# Reading a minibinder interface, edit by edit

The target is a mitochondrial import inner membrane translocase subunit from flowering plants (Mesangiospermae).

Target sequence: MATRDVDDSPELRRLLEQEKEQLMAKQMVSKLTSVCWDKCITSTPGSKLSPGETACLSNCSRRFLDMSTILTKRFKMQ

Starting minibinder: MSPEKLERILEIVEEIRPEAEEAAEENGISEETLERALEGYPIVHDQLVEKRGATPLMVAQVLAIFYAAVD

Predicted starting complex, target first:
Amino acid sequence: MATRDVDDSPELRRLLEQEKEQLMAKQMVSKLTSVCWDKCITSTPGSKLSPGETACLSNCSRRFLDMSTILTKRFKMQ
Amino acid sequence: MSPEKLERILEIVEEIRPEAEEAAEENGISEETLERALEGYPIVHDQLVEKRGATPLMVAQVLAIFYAAVD
């Protein structure tokens, strides 16, 4: 499972960076959920998403992520 | 979250997985993206199912859309 070599393995460094990215993505998804669900899901939820709800959620999440892009581009800064 | 609650939530994810896979295919969402979405399901289960009355399948579909947008 976890490696025993904490300090110097490229594989361990990659795993730690991946874990950090997962945590940030989960926080962002929780925020997307709170913003976009309330905007797009207007009736009592109980069945499959309609095509209209799907489009609304896609548009809402894209707009939200575009506004957030400045901070998430740190991996592309060169 | 307690281990017992997490176990119950993961059982729910496995119950809905076949239908979530069908919905993802219909929406052009890759298997990899859906799996990441289902891994995130426990994070939002209470706020959507318990507080907003969503079905687990609806939650999984919404998460798959969000994870596709993040990728």

All structures and outcomes here are computed predictions, with nothing measured at the bench.

## 1. What does Q47L+T55P do to the starting binder?

Predicted binding is essentially unchanged. In the binder's second helix, Leu47 only grazes the target, as Gln47 does. In the following loop, Pro55 trades Thr55's faint contacts for packing against target Pro45, and binder Val59 settles against target Trp37. The added contact brings no net gain, so the starting sequence remains the working design.

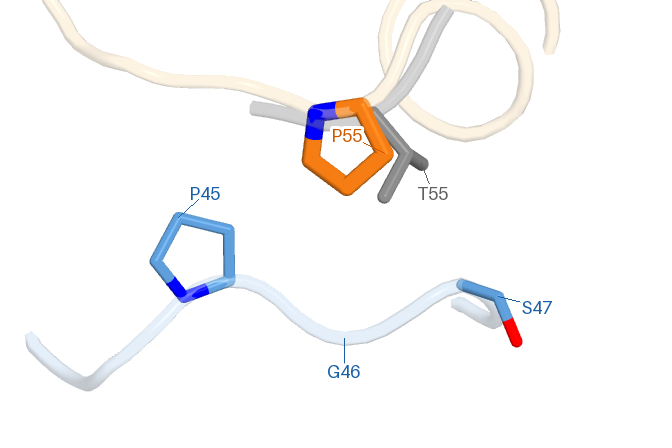
T55P, with the old side chain in gray, the new one in orange, and target Pro45, Gly46 and Ser47 in blue. Throughout, dashed lines are the polar contacts of just the one model drawn; the description keeps to bonds found in a majority of the models.

## 2. How does G53I fare in the binder's loop?

It comes out about level and is set aside. Glycine and isoleucine both just brush target Pro45, so the added hydrophobic side chain seems to find little to bury itself against.

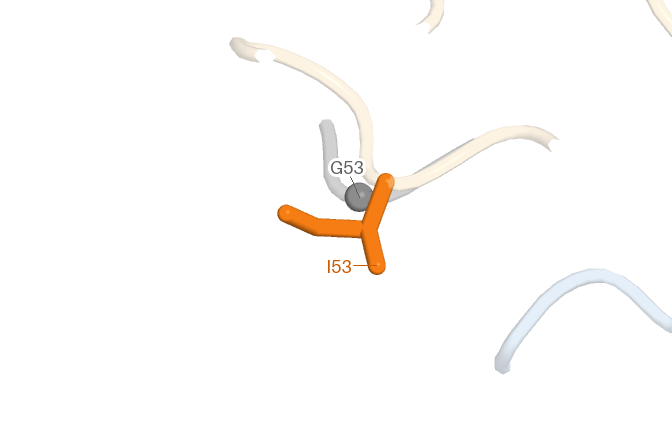
G53I, with no target residue near enough to be drawn.

## 3. What happens when F66V shrinks a side chain in the third helix?

Computed binding goes up, and Val66 enters the working design. Phe66 spreads across target Leu32, Thr33, Cys36, Leu57 and Ser61, whereas valine keeps only Leu32. Elsewhere, binder Gln47 and Arg52 gain hydrogen bonds to target Ser30 and Ser34 respectively, while binder Leu48 loses target Thr33. The ring may be too bulky to let the neighboring helix sit well, despite everything it touches.

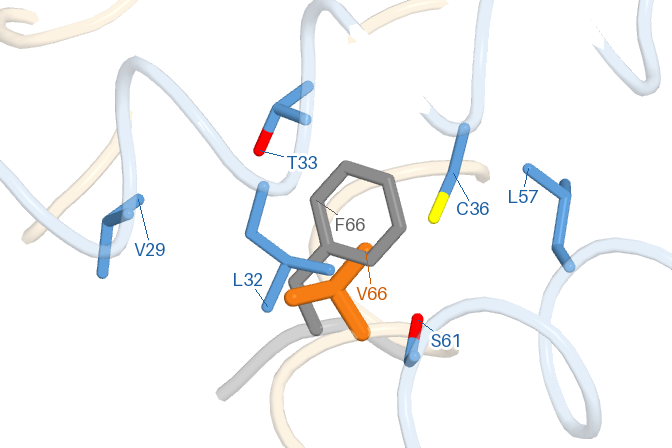
F66V among target Val29, Leu32, Thr33, Cys36, Leu57 and Ser61.

## 4. Does A23F in the first helix make a difference?

The prediction hardly moves, and Ala23 stays. Alanine has no lasting target contact, while phenylalanine reaches target Leu49. Binder Met58 also picks up target Ile41, and binder Gln61 hydrogen-bonds to the backbone of target Leu49. The contacts do not explain why this yields no advantage.

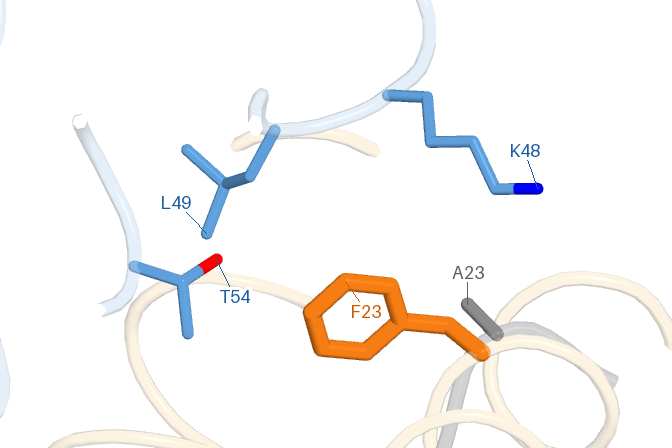
A23F beside target Lys48, Leu49 and Thr54.

## 5. Where does T33V+I65L leave the binder?

The variant roughly ties with the working design, and neither edit is kept. Binder position 33, in the second helix, makes no steady target contact either way. In the third helix, Leu65 retains Ile65's packing against target Thr54 and Leu57 but lets go of Ser58.

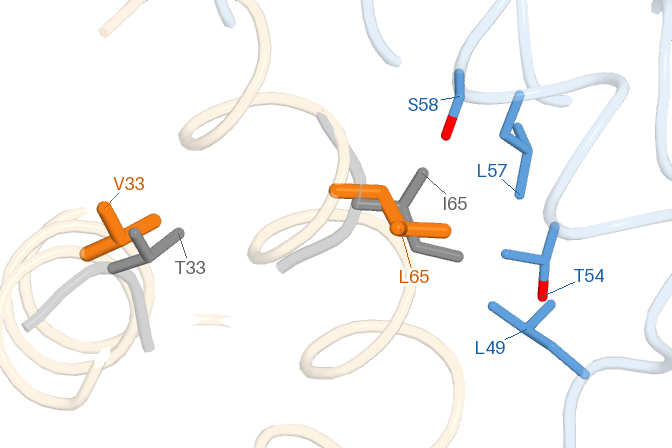
T33V+I65L, shown with target Leu49, Thr54, Leu57 and Ser58.

## 6. How does the loop respond to A54P?

Predicted binding is reduced, so Ala54 remains. Alanine rests against target Trp37, and proline keeps that contact while adding target Pro45. Lost packing therefore cannot account for the result. One possibility is that proline, with its constrained backbone and missing amide hydrogen, fits this part of the loop poorly.

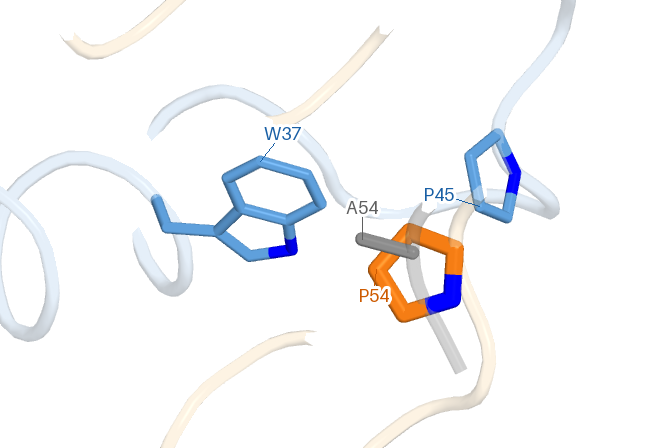
A54P next to target Trp37 and Pro45.

## 7. What comes of adding a ring with V59F?

This variant comes out behind in the prediction and is dropped. Val59, in the third helix, only skims target Trp37, while phenylalanine packs against it. Binder Leu48, however, leaves that tryptophan for target Thr33 and Ser34. The new ring appears to displace an existing partner of Trp37.

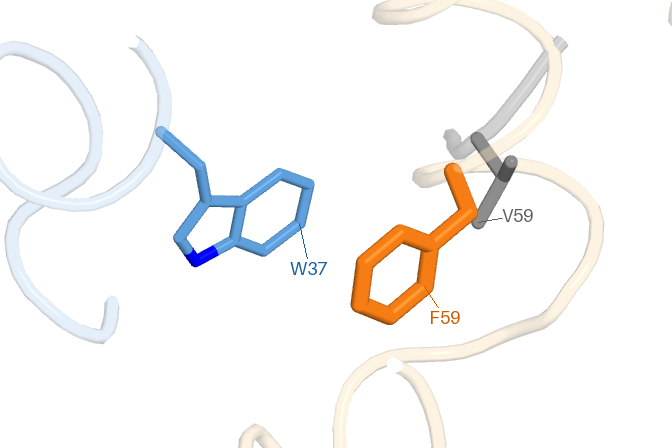
V59F alongside target Trp37.

## 8. Does removing a carbon with I65V matter?

Computed binding holds about steady, and the working design keeps Ile65. Valine covers the same target residues, Thr54, Leu57 and Ser58, while binder Gln61 gains a hydrogen bond to the backbone of target Leu49. The smaller branched side chain seems sufficient for this patch.

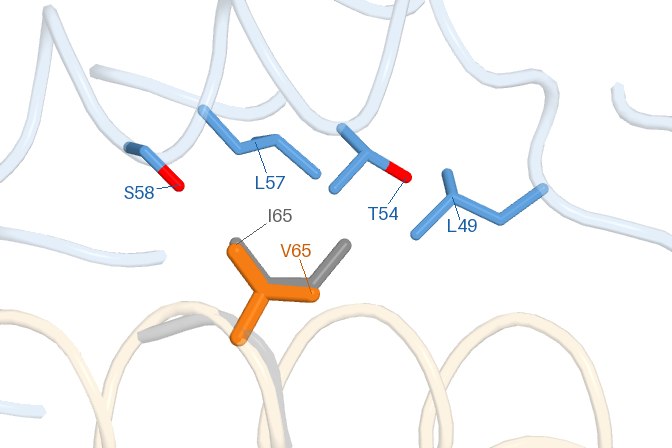
I65V facing target Leu49, Thr54, Leu57 and Ser58.

## 9. What about a polar loop residue, with G53N?

There is no clear change in predicted binding, so Gly53 stays. Asparagine makes the same glancing contact with target Pro45, and binder Arg52 loses its hydrogen bond to target Ser34 at no evident cost. Polar and hydrophobic replacements behave alike here, suggesting that the side chain matters little.

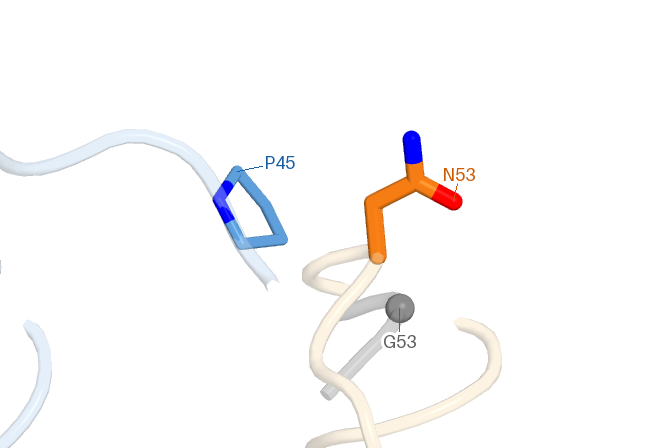
G53N near target Pro45.

## 10. How does Q47A+V62L compare?

The pair is predicted to bind more tightly, and both edits join the working design. Ala47 gives up Gln47's hydrogen bonds to target Ser30. In the third helix, Val62 contacts target Trp37, Leu49 and Leu57, whereas the longer Leu62 lies against Thr33 and Leu57.

Nearby, binder Thr55 gains a hydrogen bond to the backbone of target Ser47, and binder Leu57 meets target Lys48. Binder Arg52 swaps its hydrogen bond to target Ser34 for packing. The binder seems to sit closer to the target's loop, though this variant alone cannot assign credit to either edit.

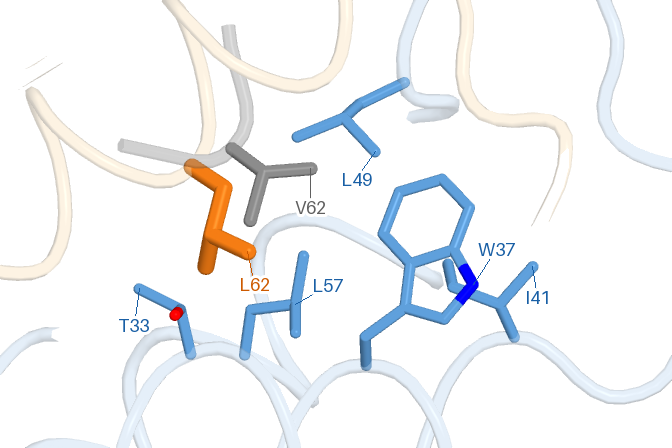
V62L amid target Thr33, Trp37, Ile41, Leu49 and Leu57.

## 11. What if L62V reverses one half of that pair?

Computed binding goes down, so Leu62 is retained. Valine returns to its earlier partners, and binder Leu63 takes up target Thr33. The recently gained contacts with target Ser47 and Lys48 disappear, along with binder Arg52's packing against target Ser34. With Ala47 held constant, this isolates the benefit of leucine, which probably acts through how it seats the binder.

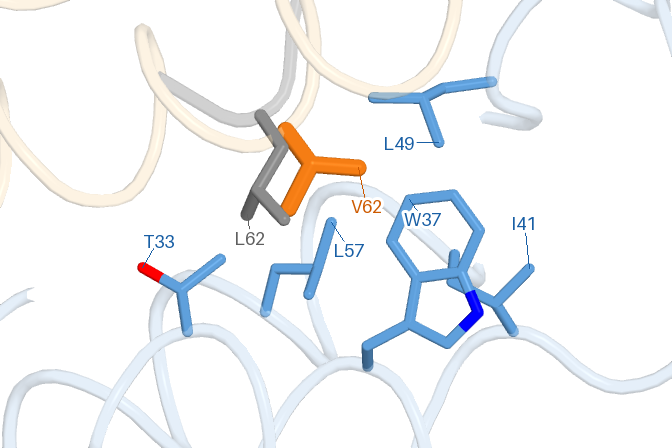
L62V with target Thr33, Trp37, Ile41, Leu49 and Leu57.

## 12. How does another swap of ring for valine, Y67V, turn out?

It is predicted to bind more weakly, and Tyr67 stays. Tyrosine extends from the third helix to target Val29, while valine holds no consistent contact and is presumably too short. Trimming a ring thus has opposite effects at binder positions 66 and 67.

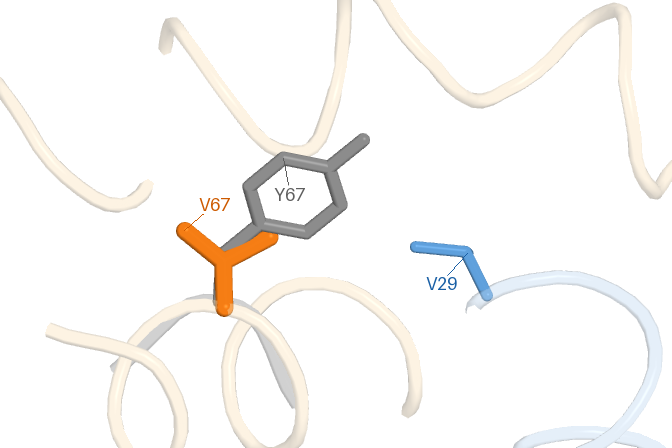
Y67V opposite target Val29.

## 13. What is the effect of R52K+M58F?

The variant is inferior by the score and is not carried forward. Lys52, in the second helix, preserves arginine's salt bridge to target Asp38 and its contact with Trp37, but no longer packs against Ser34 or Asp38. In the third helix, Phe58 covers much the same surface as methionine, gaining target Ile41 and losing Ser47.

Binder Val44, Ala54 and Ala69 find new contacts, but binder Thr55, Leu57 and Leu62 lose their links to target Ser47, Lys48 and Thr33 respectively. Either edit, or both, could be disturbing the fit.

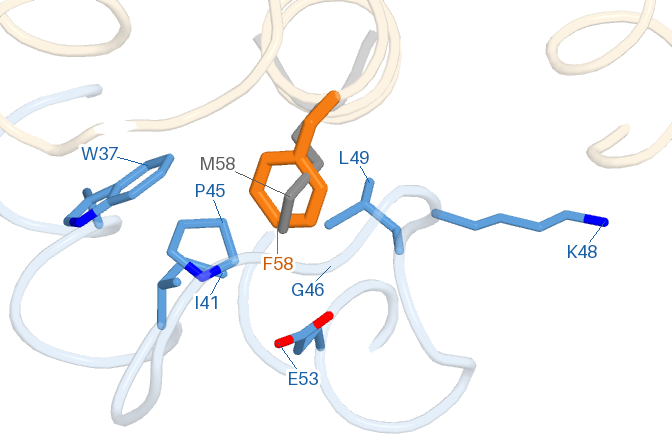
M58F surrounded by target residues including Trp37, Ile41, Pro45, Lys48 and Leu49.

## 14. What does restoring glutamine with A47Q change?

Predicted binding stays much the same, and Ala47 is kept. Alanine scarcely reaches target Ser34, while glutamine hydrogen-bonds to Ser30, Thr33 and Ser34. Those bonds may only repay the cost of taking polar groups out of water. The tie also points to V62L as the source of the gain in variant 10.

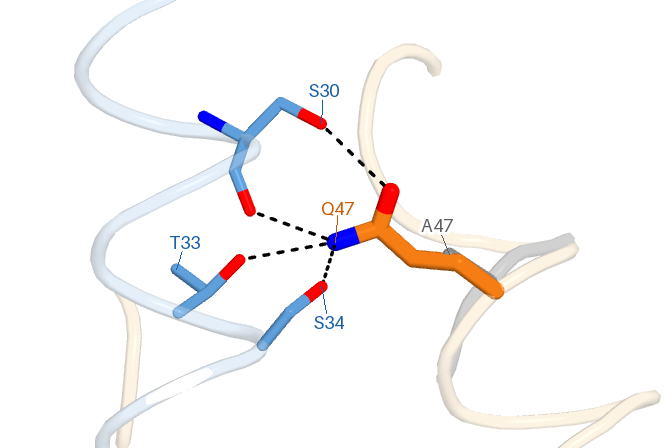
A47Q beside target Ser30, Thr33 and Ser34.

## 15. How does A23F behave now that Leu62 is in place?

It again finishes about even in the prediction and is left out. This time the ring finds target Thr54, where Ala23 has no stable partner. Extra contact from this spot in the first helix appears to add little.

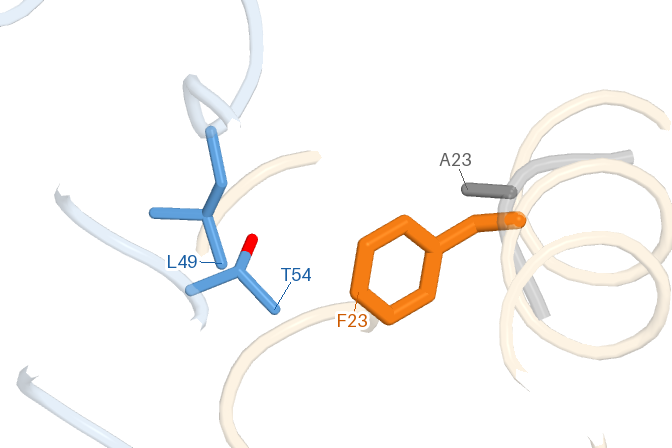
A23F near target Leu49 and Thr54.

## 16. And what of I65L on its own?

Computed binding is about the same, so Ile65 carries on. Leucine holds target Thr54 but gives up isoleucine's contacts with Leu57 and Ser58. With isoleucine, valine and leucine all comparable, this binder position seems forgiving about aliphatic shape.

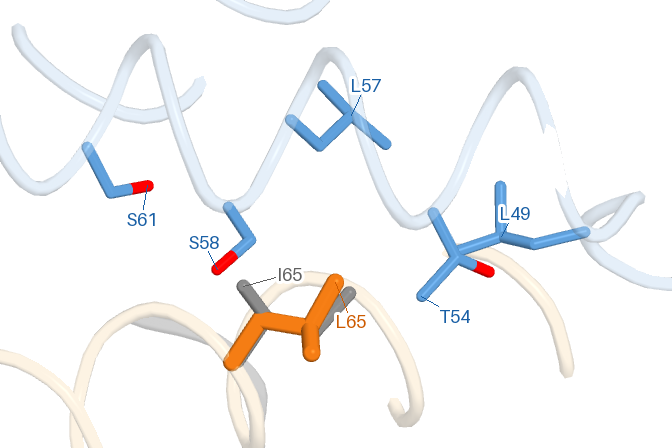
I65L with target Leu49, Thr54, Leu57, Ser58 and Ser61.

## 17. What follows from shortening a charged side chain with R52A?

Predicted binding falls sharply, and Arg52 stays. Arginine lies along target Ser34, Trp37 and Asp38 and forms a salt bridge with the aspartate, while alanine manages only a light touch on Trp37. Binder Leu48 gains target Ser34, but binder Thr55 loses its bond to target Ser47, and binder Leu57 and Gln61 come away from target Lys48. Arginine's charge and reach together probably anchor this whole region.

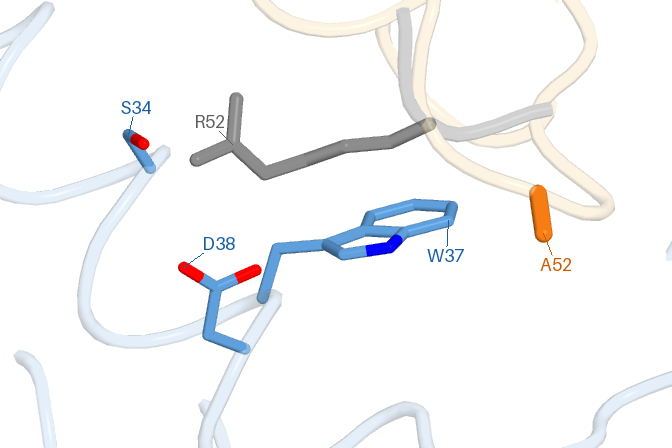
R52A across from target Ser34, Trp37 and Asp38.

## 18. How does V70M fare near the tip of the third helix?

It comes out ahead in the prediction, and Met70 is adopted. Valine contacts target Leu65, and methionine keeps that partner while also reaching target Met28. A longer, flexible hydrophobic side chain plausibly suits the span between the two.

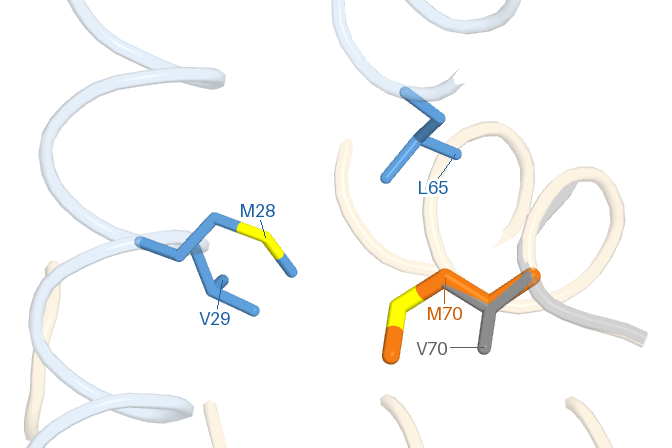
V70M with target Met28, Val29 and Leu65.

## What this target wants from a binder

The best design overall carries Q47A+V62L+F66V+V70M. It comes out far ahead of the start in the prediction, and its interface is modelled with confidence.

Final sequence: MSPEKLERILEIVEEIRPEAEEAAEENGISEETLERALEGYPIVHDALVEKRGATPLMVAQLLAIVYAAMD

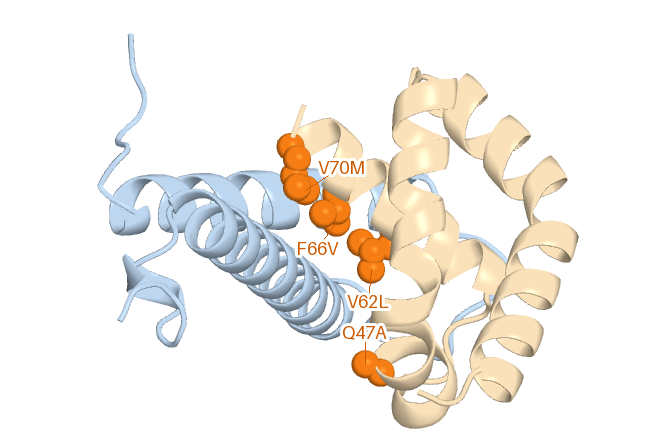
The final complex, with the target in pale blue, the binder in pale orange, and side chains that differ from the start as orange spheres.

The predictions favor a binder that surrounds target Trp37 with Leu48, Arg52, Ala54 and Met58, with the arginine also pairing with target Asp38. Next door, binder Thr55, Leu57, Met58 and Gln61 hold the target's loop from Ser47 to Leu49 through packing and hydrogen bonds to its backbone.

Along the binder's third helix, they favor side chains sized to each site. That means leucine over valine at 62, a compact valine at 66, tyrosine's reach at 67 and a long methionine at 70. Position 65 accepts any of the branched aliphatic residues tried, and positions 23, 47 and 53 show little preference among those tested.

The modelled results argue against cutting back binder Arg52 or Tyr67, placing phenylalanine at 59 or 66, putting proline at 54, or combining Lys52 with Phe58. Added contacts alone are a poor guide to predicted binding here, so each new side chain is best judged together with what its neighbors gain or lose.